Engineer: The target is a DUF6616 family protein from an unclassified Methylobacterium, possibly just one domain of it: MSHYLIELYTAKPAWLALSQDEREHFLSAIDSAMPLLSKAGVEPMTFGRVDPSQRHPASHSFYAVWRCRDEAALEALVSGIAQSGWHDHFDTINACGEGVGLIDHLSQLGDLA

The starting binder is a nanobody: QVKLQQSGGGLVQPGGSLRLSCAASESIANAFAVGWYRQAPGNQRELVATILIAGLEVYADSVKGRFTISRDNAKNTVYLQMNNLEPGDTAVYYCNLFGRKGPYTLVNYWGQGTQVTVSS

Predicted starting complex, target first:
Amino acid sequence: MSHYLIELYTAKPAWLALSQDEREHFLSAIDSAMPLLSKAGVEPMTFGRVDPSQRHPASHSFYAVWRCRDEAALEALVSGIAQSGWHDHFDTINACGEGVGLIDHLSQLGDLA
Amino acid sequence: QVKLQQSGGGLVQPGGSLRLSCAASESIANAFAVGWYRQAPGNQRELVATILIAGLEVYADSVKGRFTISRDNAKNTVYLQMNNLEPGDTAVYYCNLFGRKGPYTLVNYWGQGTQVTVSS
Repeated sequence: MSHYLIELYTAKPAWLALSQDEREHFLSAIDSAMPLLSKAGVEPMTFGRVDPSQRHPASHSFYAVWRCRDEAALEALVSGIAQSGWHDHFDTINACGEGVGLIDHLSQLGDLA
Repeated sequence: QVKLQQSGGGLVQPGGSLRLSCAASESIANAFAVGWYRQAPGNQRELVATILIAGLEVYADSVKGRFTISRDNAKNTVYLQMNNLEPGDTAVYYCNLFGRKGPYTLVNYWGQGTQVTVSS
């Protein structure tokens, strides 16, 4: 069963203080890791800016959605992001876990104690 | 600068076994990936097996069930046990470490290469 990572994040002052060259090096390191992560079953699904005009908006600036083949691929992705230094530069919250279909999810909500 | 020193390899008959070793000059415990690639003449270098951060092992489909990757973090060494070798496994095998170089850069480090030849 597929697993998912959803990230919401905002640049920290440490990121804003970097030069363009330093930012480019950091971002290109992420790009360099993608072929191995892909072989491990990590799929970058979509990335975007949070639209603050919608109802109940997140306070963060950006979002990312990743699909992982299994729990092991999810752990590799989460651990890799943490080891990259990402959290030194981006204030991030994560939601991750096993995906289910809508009908099964409605049952999860209905069964809450 | 990480140095990767390979050992093992050689000539073996089909069905035989070999074990490759690769010793790193620095710790491999926090590498993003450490493992093995191979290159046959006229082909691109291809993944054989690697251990990702968090311990996930990734194998090429062509070697699954026959090859086993392992590591010994205390010795900064990664191993490739190759069983039931086939002529199609003939290639130069390269140890690879994918890791940080400074705070903003990931780089690939490569060993010198070890020839593996499988022929009757």

How does it sit?

Analyst: Every structure and binding outcome here is a prediction, with no measurement behind it. Numbering is sequential along each chain, with no antibody scheme.

The nanobody lies against a mostly helical surface. Its CDR2 meets the target's Lys39, Ala40, Ala72, Glu75, Ser79 and Gln83, and Phe32 in CDR1 rests on target residues 80, 83 and 84. CDR3 reaches from the target's Ser84 across Leu36 and Ala33 to Phe26 and beyond.

Engineer: The binder's Val58, in CDR2, rests against the target's Lys39 and Ala40. What does V58D do?

Analyst: It is predicted to impair binding severely, and no reliable pose emerges. Aspartate might seem a partner for lysine, but valine probably uses the lysine's hydrocarbon stem and the alanine's methyl group, where burying a charge is costly.

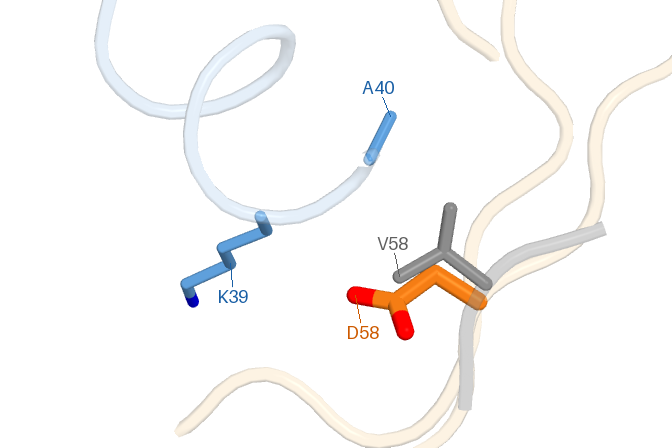
V58D beside the target's Lys39 and Ala40, with the old side chain gray, the new one orange and target residues blue. These views use one predicted model apiece and draw its polar contacts as dashes; some don't hold up in repeat predictions, and the text doesn't count them.

Engineer: Ala33 in CDR1 only grazes the target's Leu36. What about A33S?

Analyst: Predicted binding is essentially unchanged. Serine grazes Leu36 too, though the binder's Phe98 loses contact with the target's Ser32. There seems to be room for a hydroxyl, but no reward for it.

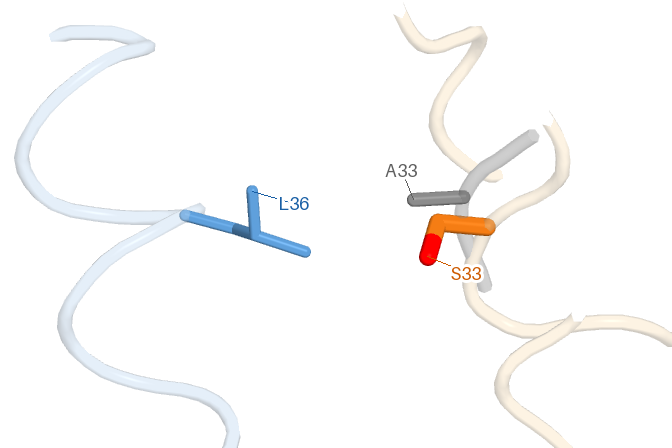
A33S near the target's Leu36.

Engineer: And A29S? That CDR1 alanine has no consistent contact with the target.

Analyst: It is predicted to be harmless, with no real gain. Serine stays clear of the target as well, so the extra polarity probably matters little.

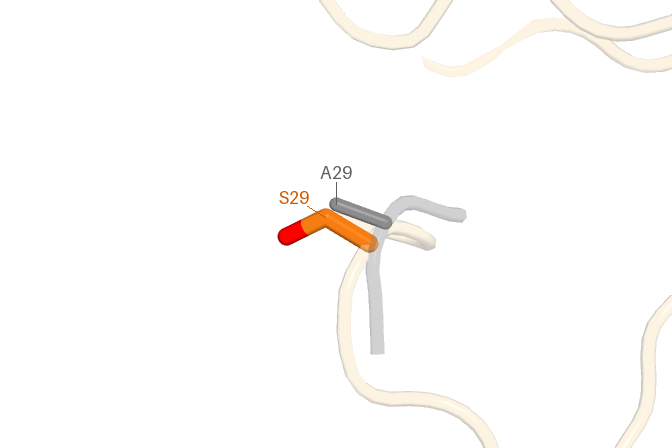
A29S, with no target residue near enough to draw.

Engineer: Ile53 in CDR2 lies against the target's Ser79 and Gln83. How does I53H fare?

Analyst: The modelled interaction stays about as strong. Histidine hydrogen-bonds to Ser79 and still touches Gln83. The binder's Arg100 gains a salt bridge to the target's Asp88 but loses its hydrogen bond to the Gln83 backbone. These and other exchanges may cancel.

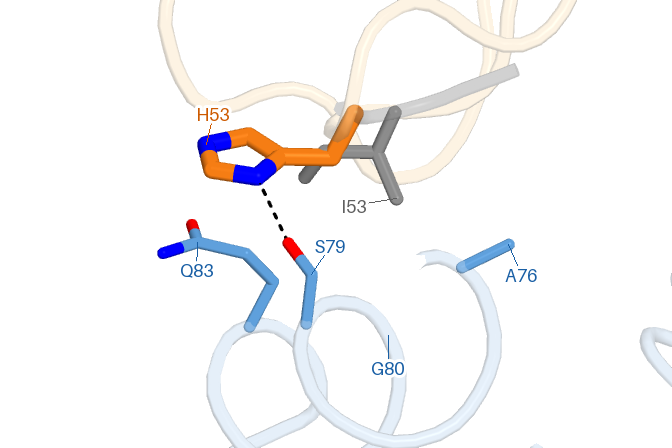
I53H with the target's Ala76, Ser79, Gly80 and Gln83.

Engineer: Asn30 in CDR1 just brushes the target's Gln83. What happens with N30Y?

Analyst: Predicted binding hardly moves. The ring settles against Gln83, while CDR3 loses a contact with the target's Ser32 and a backbone hydrogen bond with its Phe26. More local contact need not improve the whole interface.

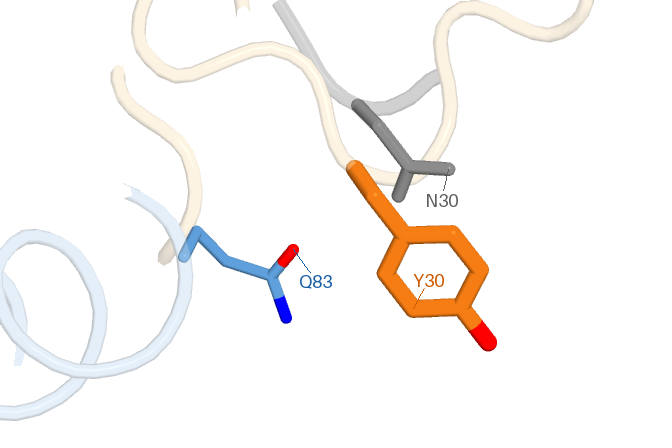
N30Y next to the target's Gln83.

Engineer: The binder's Phe32 sits on the target's Gly80, Gln83 and Ser84. What does F32Y bring?

Analyst: The modelled interaction gets weaker. Tyrosine keeps those contacts and adds a hydrogen bond to the Ser84 backbone, so the contacts alone don't explain the drop. Perhaps that bond fails to repay the cost of taking the hydroxyl out of water.

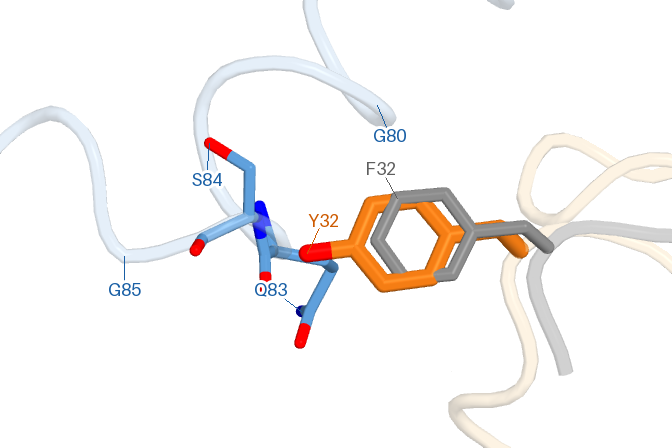
F32Y among the target's Gly80, Gln83, Ser84 and Gly85.

Engineer: Leu52 in CDR2 lightly touches the target's Leu36, Ala40 and Ala76. How about L52F?

Analyst: This mutation is predicted to be harmful. The ring presses against the target's Leu36, Leu37 and Ala40, but CDR3 again gives up the Ser32 contact and the Phe26 hydrogen bond. N30Y shares those losses at no cost, so the ring's bulk or shape may be the trouble.

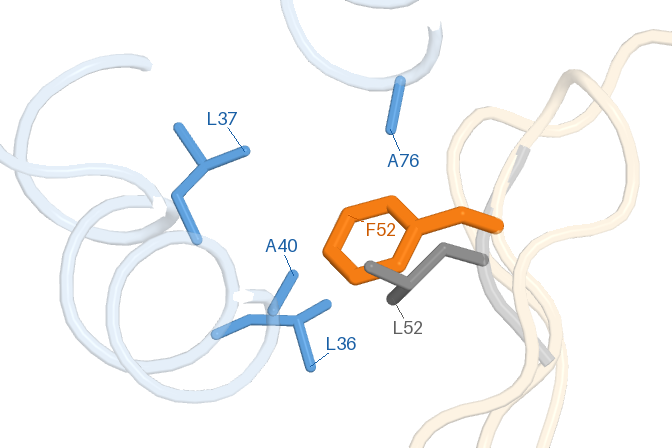
L52F with the target's Leu36, Leu37, Ala40 and Ala76.

Engineer: Lys101 in CDR3 makes no lasting contact with the target. What does K101L do?

Analyst: Predicted binding is improved, and this design becomes the parent sequence. Leucine makes no lasting contact either, but the loop's contacts shift. The binder's Arg100 gains the target's Gly85 and a salt bridge to Asp88, and its Thr105 meets the target's Phe26. Meanwhile, the binder's Tyr104 and Leu106 lose some contacts. The benefit is probably indirect, through how the loop sits.

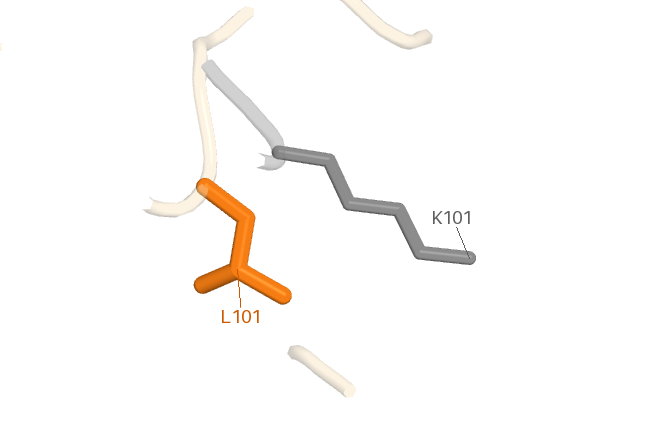
K101L, with the old binder superimposed on the new pose and no target residue close enough to show.

Engineer: The binder's Ile53 touches the target's Ser79 and Gln83, and its Thr105 touches His25 and Phe26. What about I53V/T105P?

Analyst: The pair is predicted to improve binding, and both mutations enter the parent sequence. Each new residue keeps its predecessor's partners, so the contacts offer no clear explanation. Proline may stiffen CDR3, or valine may fit more comfortably, but neither can be credited alone.

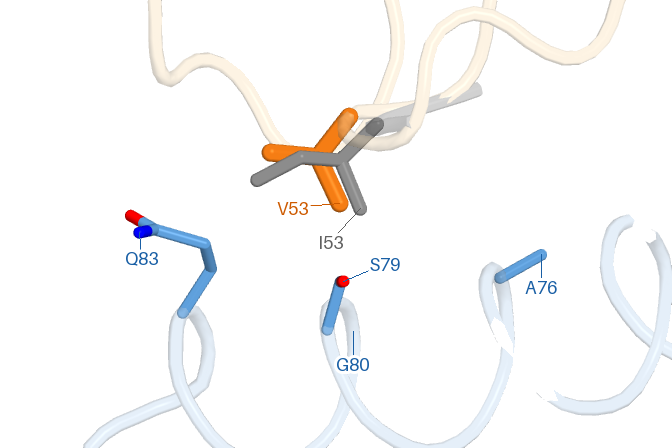
I53V with the target's Ala76, Ser79, Gly80 and Gln83.

Engineer: Phe98 in CDR3 lies on the target's Ser32 and Ala33. What follows from F98S?

Analyst: Predicted binding is greatly reduced. Serine has no stable contact and the pose shifts, with the binder's Phe32, Val53 and Ala54 each losing a partner despite gains elsewhere. The large ring probably covers these small helix residues and steadies the nanobody's orientation.

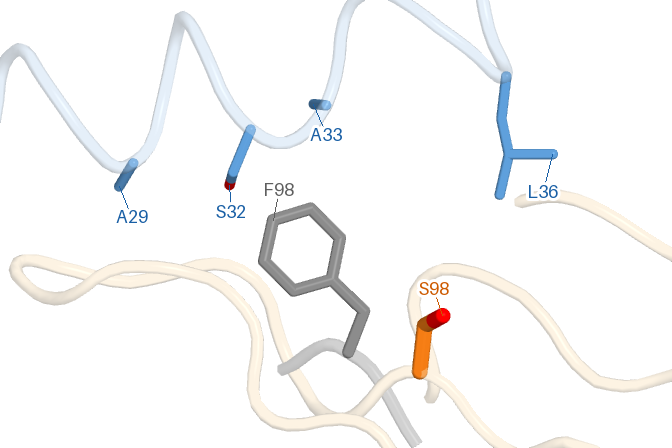
F98S opposite the target's Ala29, Ser32, Ala33 and Leu36.

Engineer: Thr50 in CDR2 is at the edge of contact with the target's Leu36. How does T50M do?

Analyst: It is predicted to impair binding. Methionine reaches Leu36, but the binder's framework residue Leu47 loses its own contact there. The longer chain may simply crowd a neighbor out.

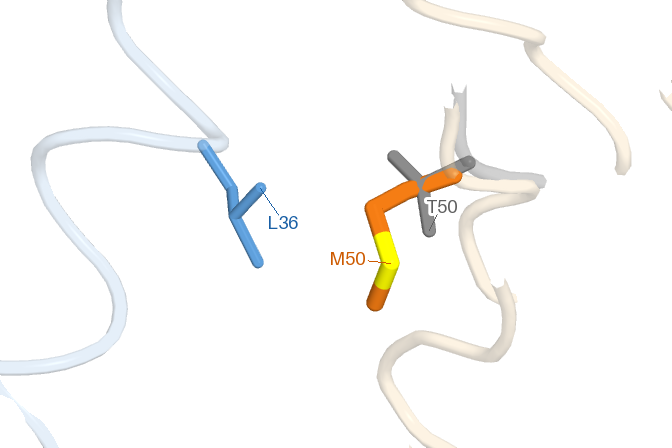
T50M beside the target's Leu36.

Engineer: The binder's Ala33 still only skims the target's Leu36. What about A33Q?

Analyst: The modelled interaction gets much weaker, with no dependable pose to inspect. Since serine is tolerated, the likely problem is glutamine's size, perhaps compounded by placing an amide beside leucine.

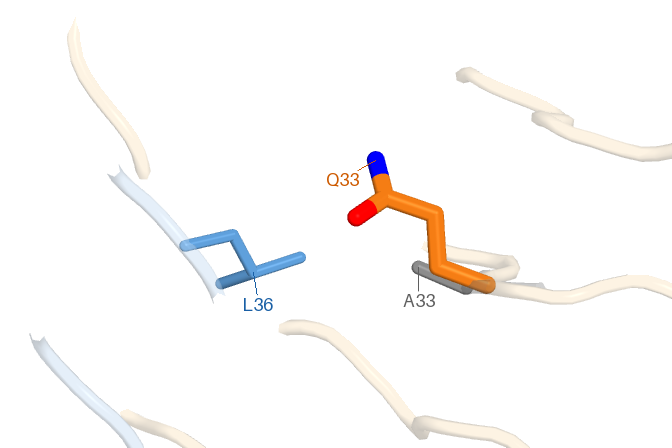
A33Q near the target's Leu36.

Engineer: Take V58Y/R100H. The binder's Val58 touches the target's Lys39 and Ala40, while its Arg100 lies on Ser84 and Gly85 and pairs with Asp88.

Analyst: Together they are predicted to be very harmful, and the pose becomes uncertain. Tyrosine may be too bulky, and histidine is shorter than arginine and mostly uncharged, a poor substitute in a salt bridge. Either or both could be responsible.

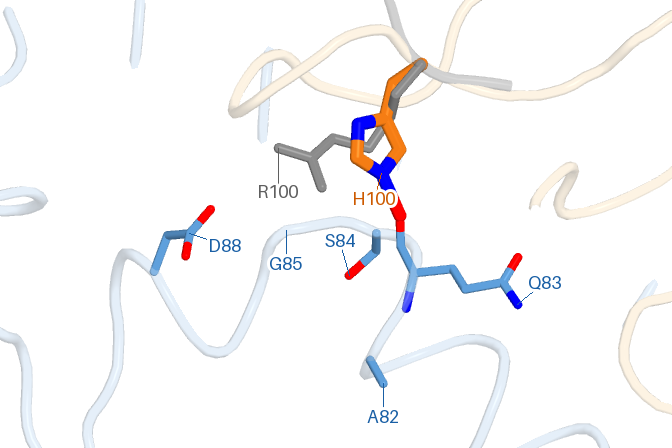
R100H with the target's Gln83, Ser84, Gly85 and Asp88.

Engineer: Leu56 in CDR2 contacts the target's Ala40 and Ala72. What does L56S change?

Analyst: Predicted binding is about the same. Serine only brushes the target's Ala72 and Ala76, which suggests the leucine's packing contributes little. The parent sequence keeps leucine.

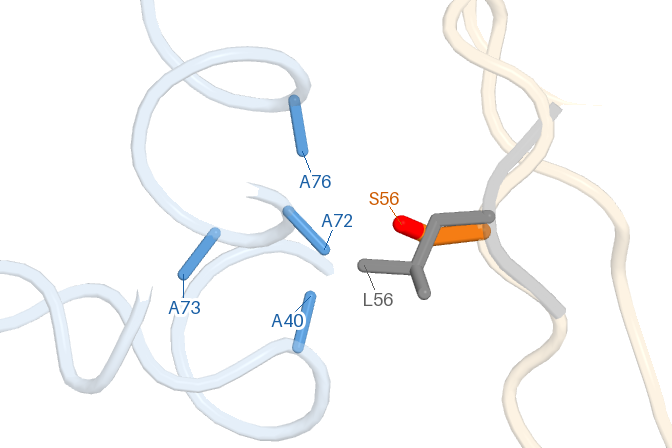
L56S with the target's Ala40, Ala72, Ala73 and Ala76.

Engineer: In CDR3, Phe98 covers the target's Ser32 and Ala33, and Leu106 touches its Ser84. How does F98Q/L106R fare?

Analyst: This design is predicted to impair binding heavily. Gln98 merely grazes the target's Leu36. Arg106 hydrogen-bonds to the target's Ser32, but the binder's Arg100 loses Ser84 and the Asp88 salt bridge. Given F98S, losing the ring could be enough, though the new arginine may contribute.

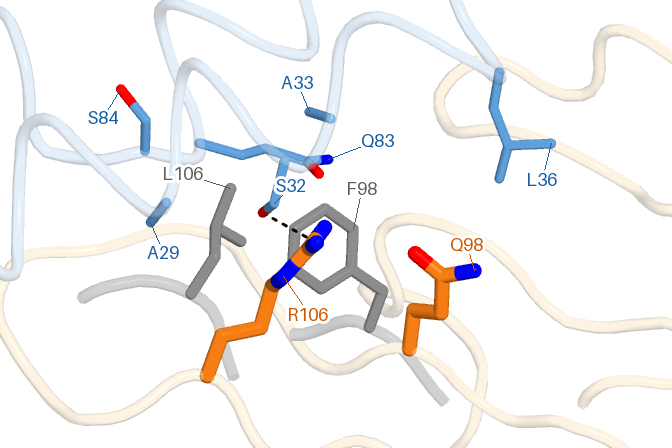
F98Q/L106R with the target's Ser32, Ala33, Leu36 and Ser84.

Engineer: What about N30H/R100N? The binder's Asn30 brushes the target's Gln83, and its Arg100 holds Ser84, Gly85 and Asp88.

Analyst: Predicted binding falls sharply. His30 still just brushes Gln83. Asn100 hydrogen-bonds to the Gln83 backbone but makes no salt bridge, and the binder's Pro105 loses the target's His25. Position 30 tolerates tyrosine, so losing arginine is the likelier cause, though this pair doesn't isolate it.

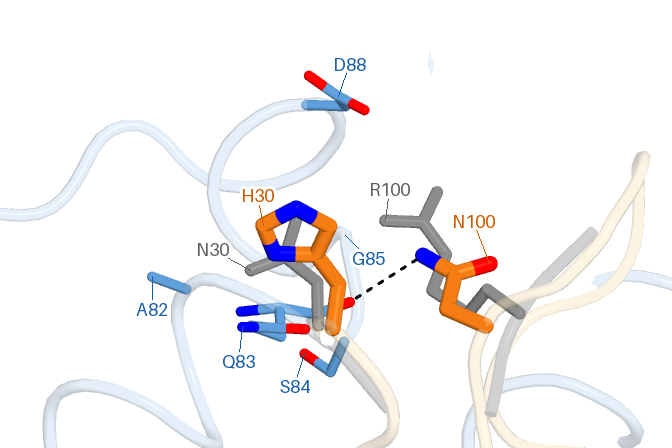
N30H/R100N with the target's Gln83, Ser84, Gly85 and Asp88.

Engineer: The binder's Val58 remains against the target's Lys39 and Ala40. What does V58L do?

Analyst: The modelled interaction gets stronger, and leucine joins the parent sequence. It keeps both partners and reaches the target's Leu36. The binder's Leu52 also gains Leu36, and its Tyr59 backbone hydrogen-bonds to Lys39, although its Leu47 and Leu56 each lose a contact. A slightly longer aliphatic chain probably fills this nonpolar patch better.

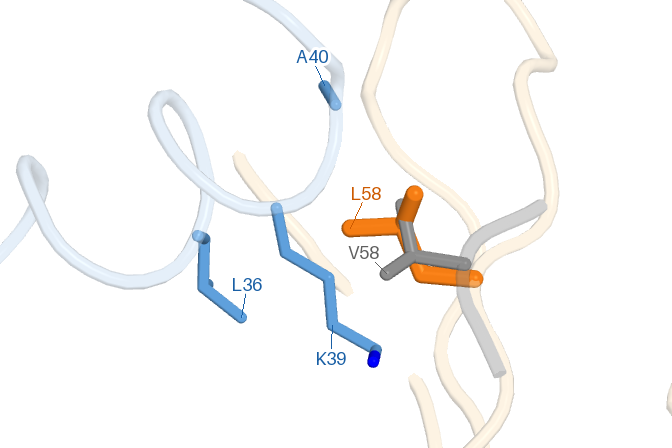
V58L against the target's Leu36, Lys39 and Ala40.

Engineer: Which design is best overall?

Analyst: The one carrying I53V/L58 packing from V58L, together with K101L/T105P. Its predicted binding is far better than the starting design's, and its modelled interface is confident. The sequence is: QVKLQQSGGGLVQPGGSLRLSCAASESIANAFAVGWYRQAPGNQRELVATILVAGLELYADSVKGRFTISRDNAKNTVYLQMNNLEPGDTAVYYCNLFGRLGPYPLVNYWGQGTQVTVSS

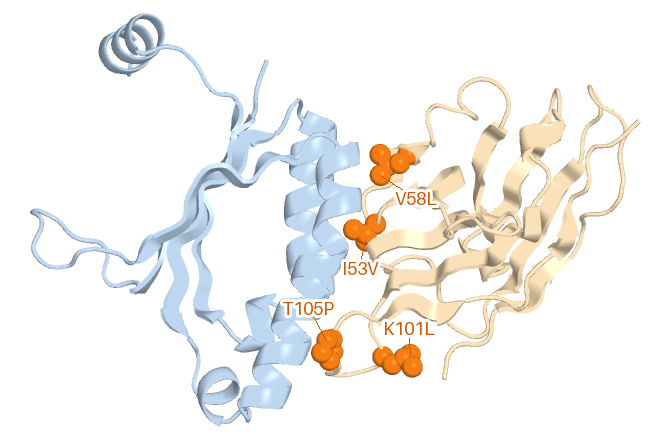
The final complex, with the target pale blue, the binder pale orange and the side chains that differ from the start as orange spheres.

Engineer: What does this target want from a binder?

Analyst: The predictions favor nonpolar side chains of the right size against its helices. That means leucine at binder position 58, over the target's Leu36, Lys39 and Ala40, and phenylalanine at 98, over its Ala33. They also favor phenylalanine at binder position 32, which ends up against the target's Ala33, Leu37 and Gly80.

The binder's Arg100 looks worth keeping for its salt bridge to the target's Asp88, though it is only ever replaced alongside another mutation. Leu101 is predicted to be helpful without touching the target, and Val53 and Pro105 are supported as a pair. Binder positions 29, 30 and 56 tolerate the single mutations tried.

The predictions argue against aspartate at binder position 58, a hydroxyl on the ring at 32, and polar replacements at 98. They also discourage extra bulk at 33, 50 and 52, all of which face the target's Leu36.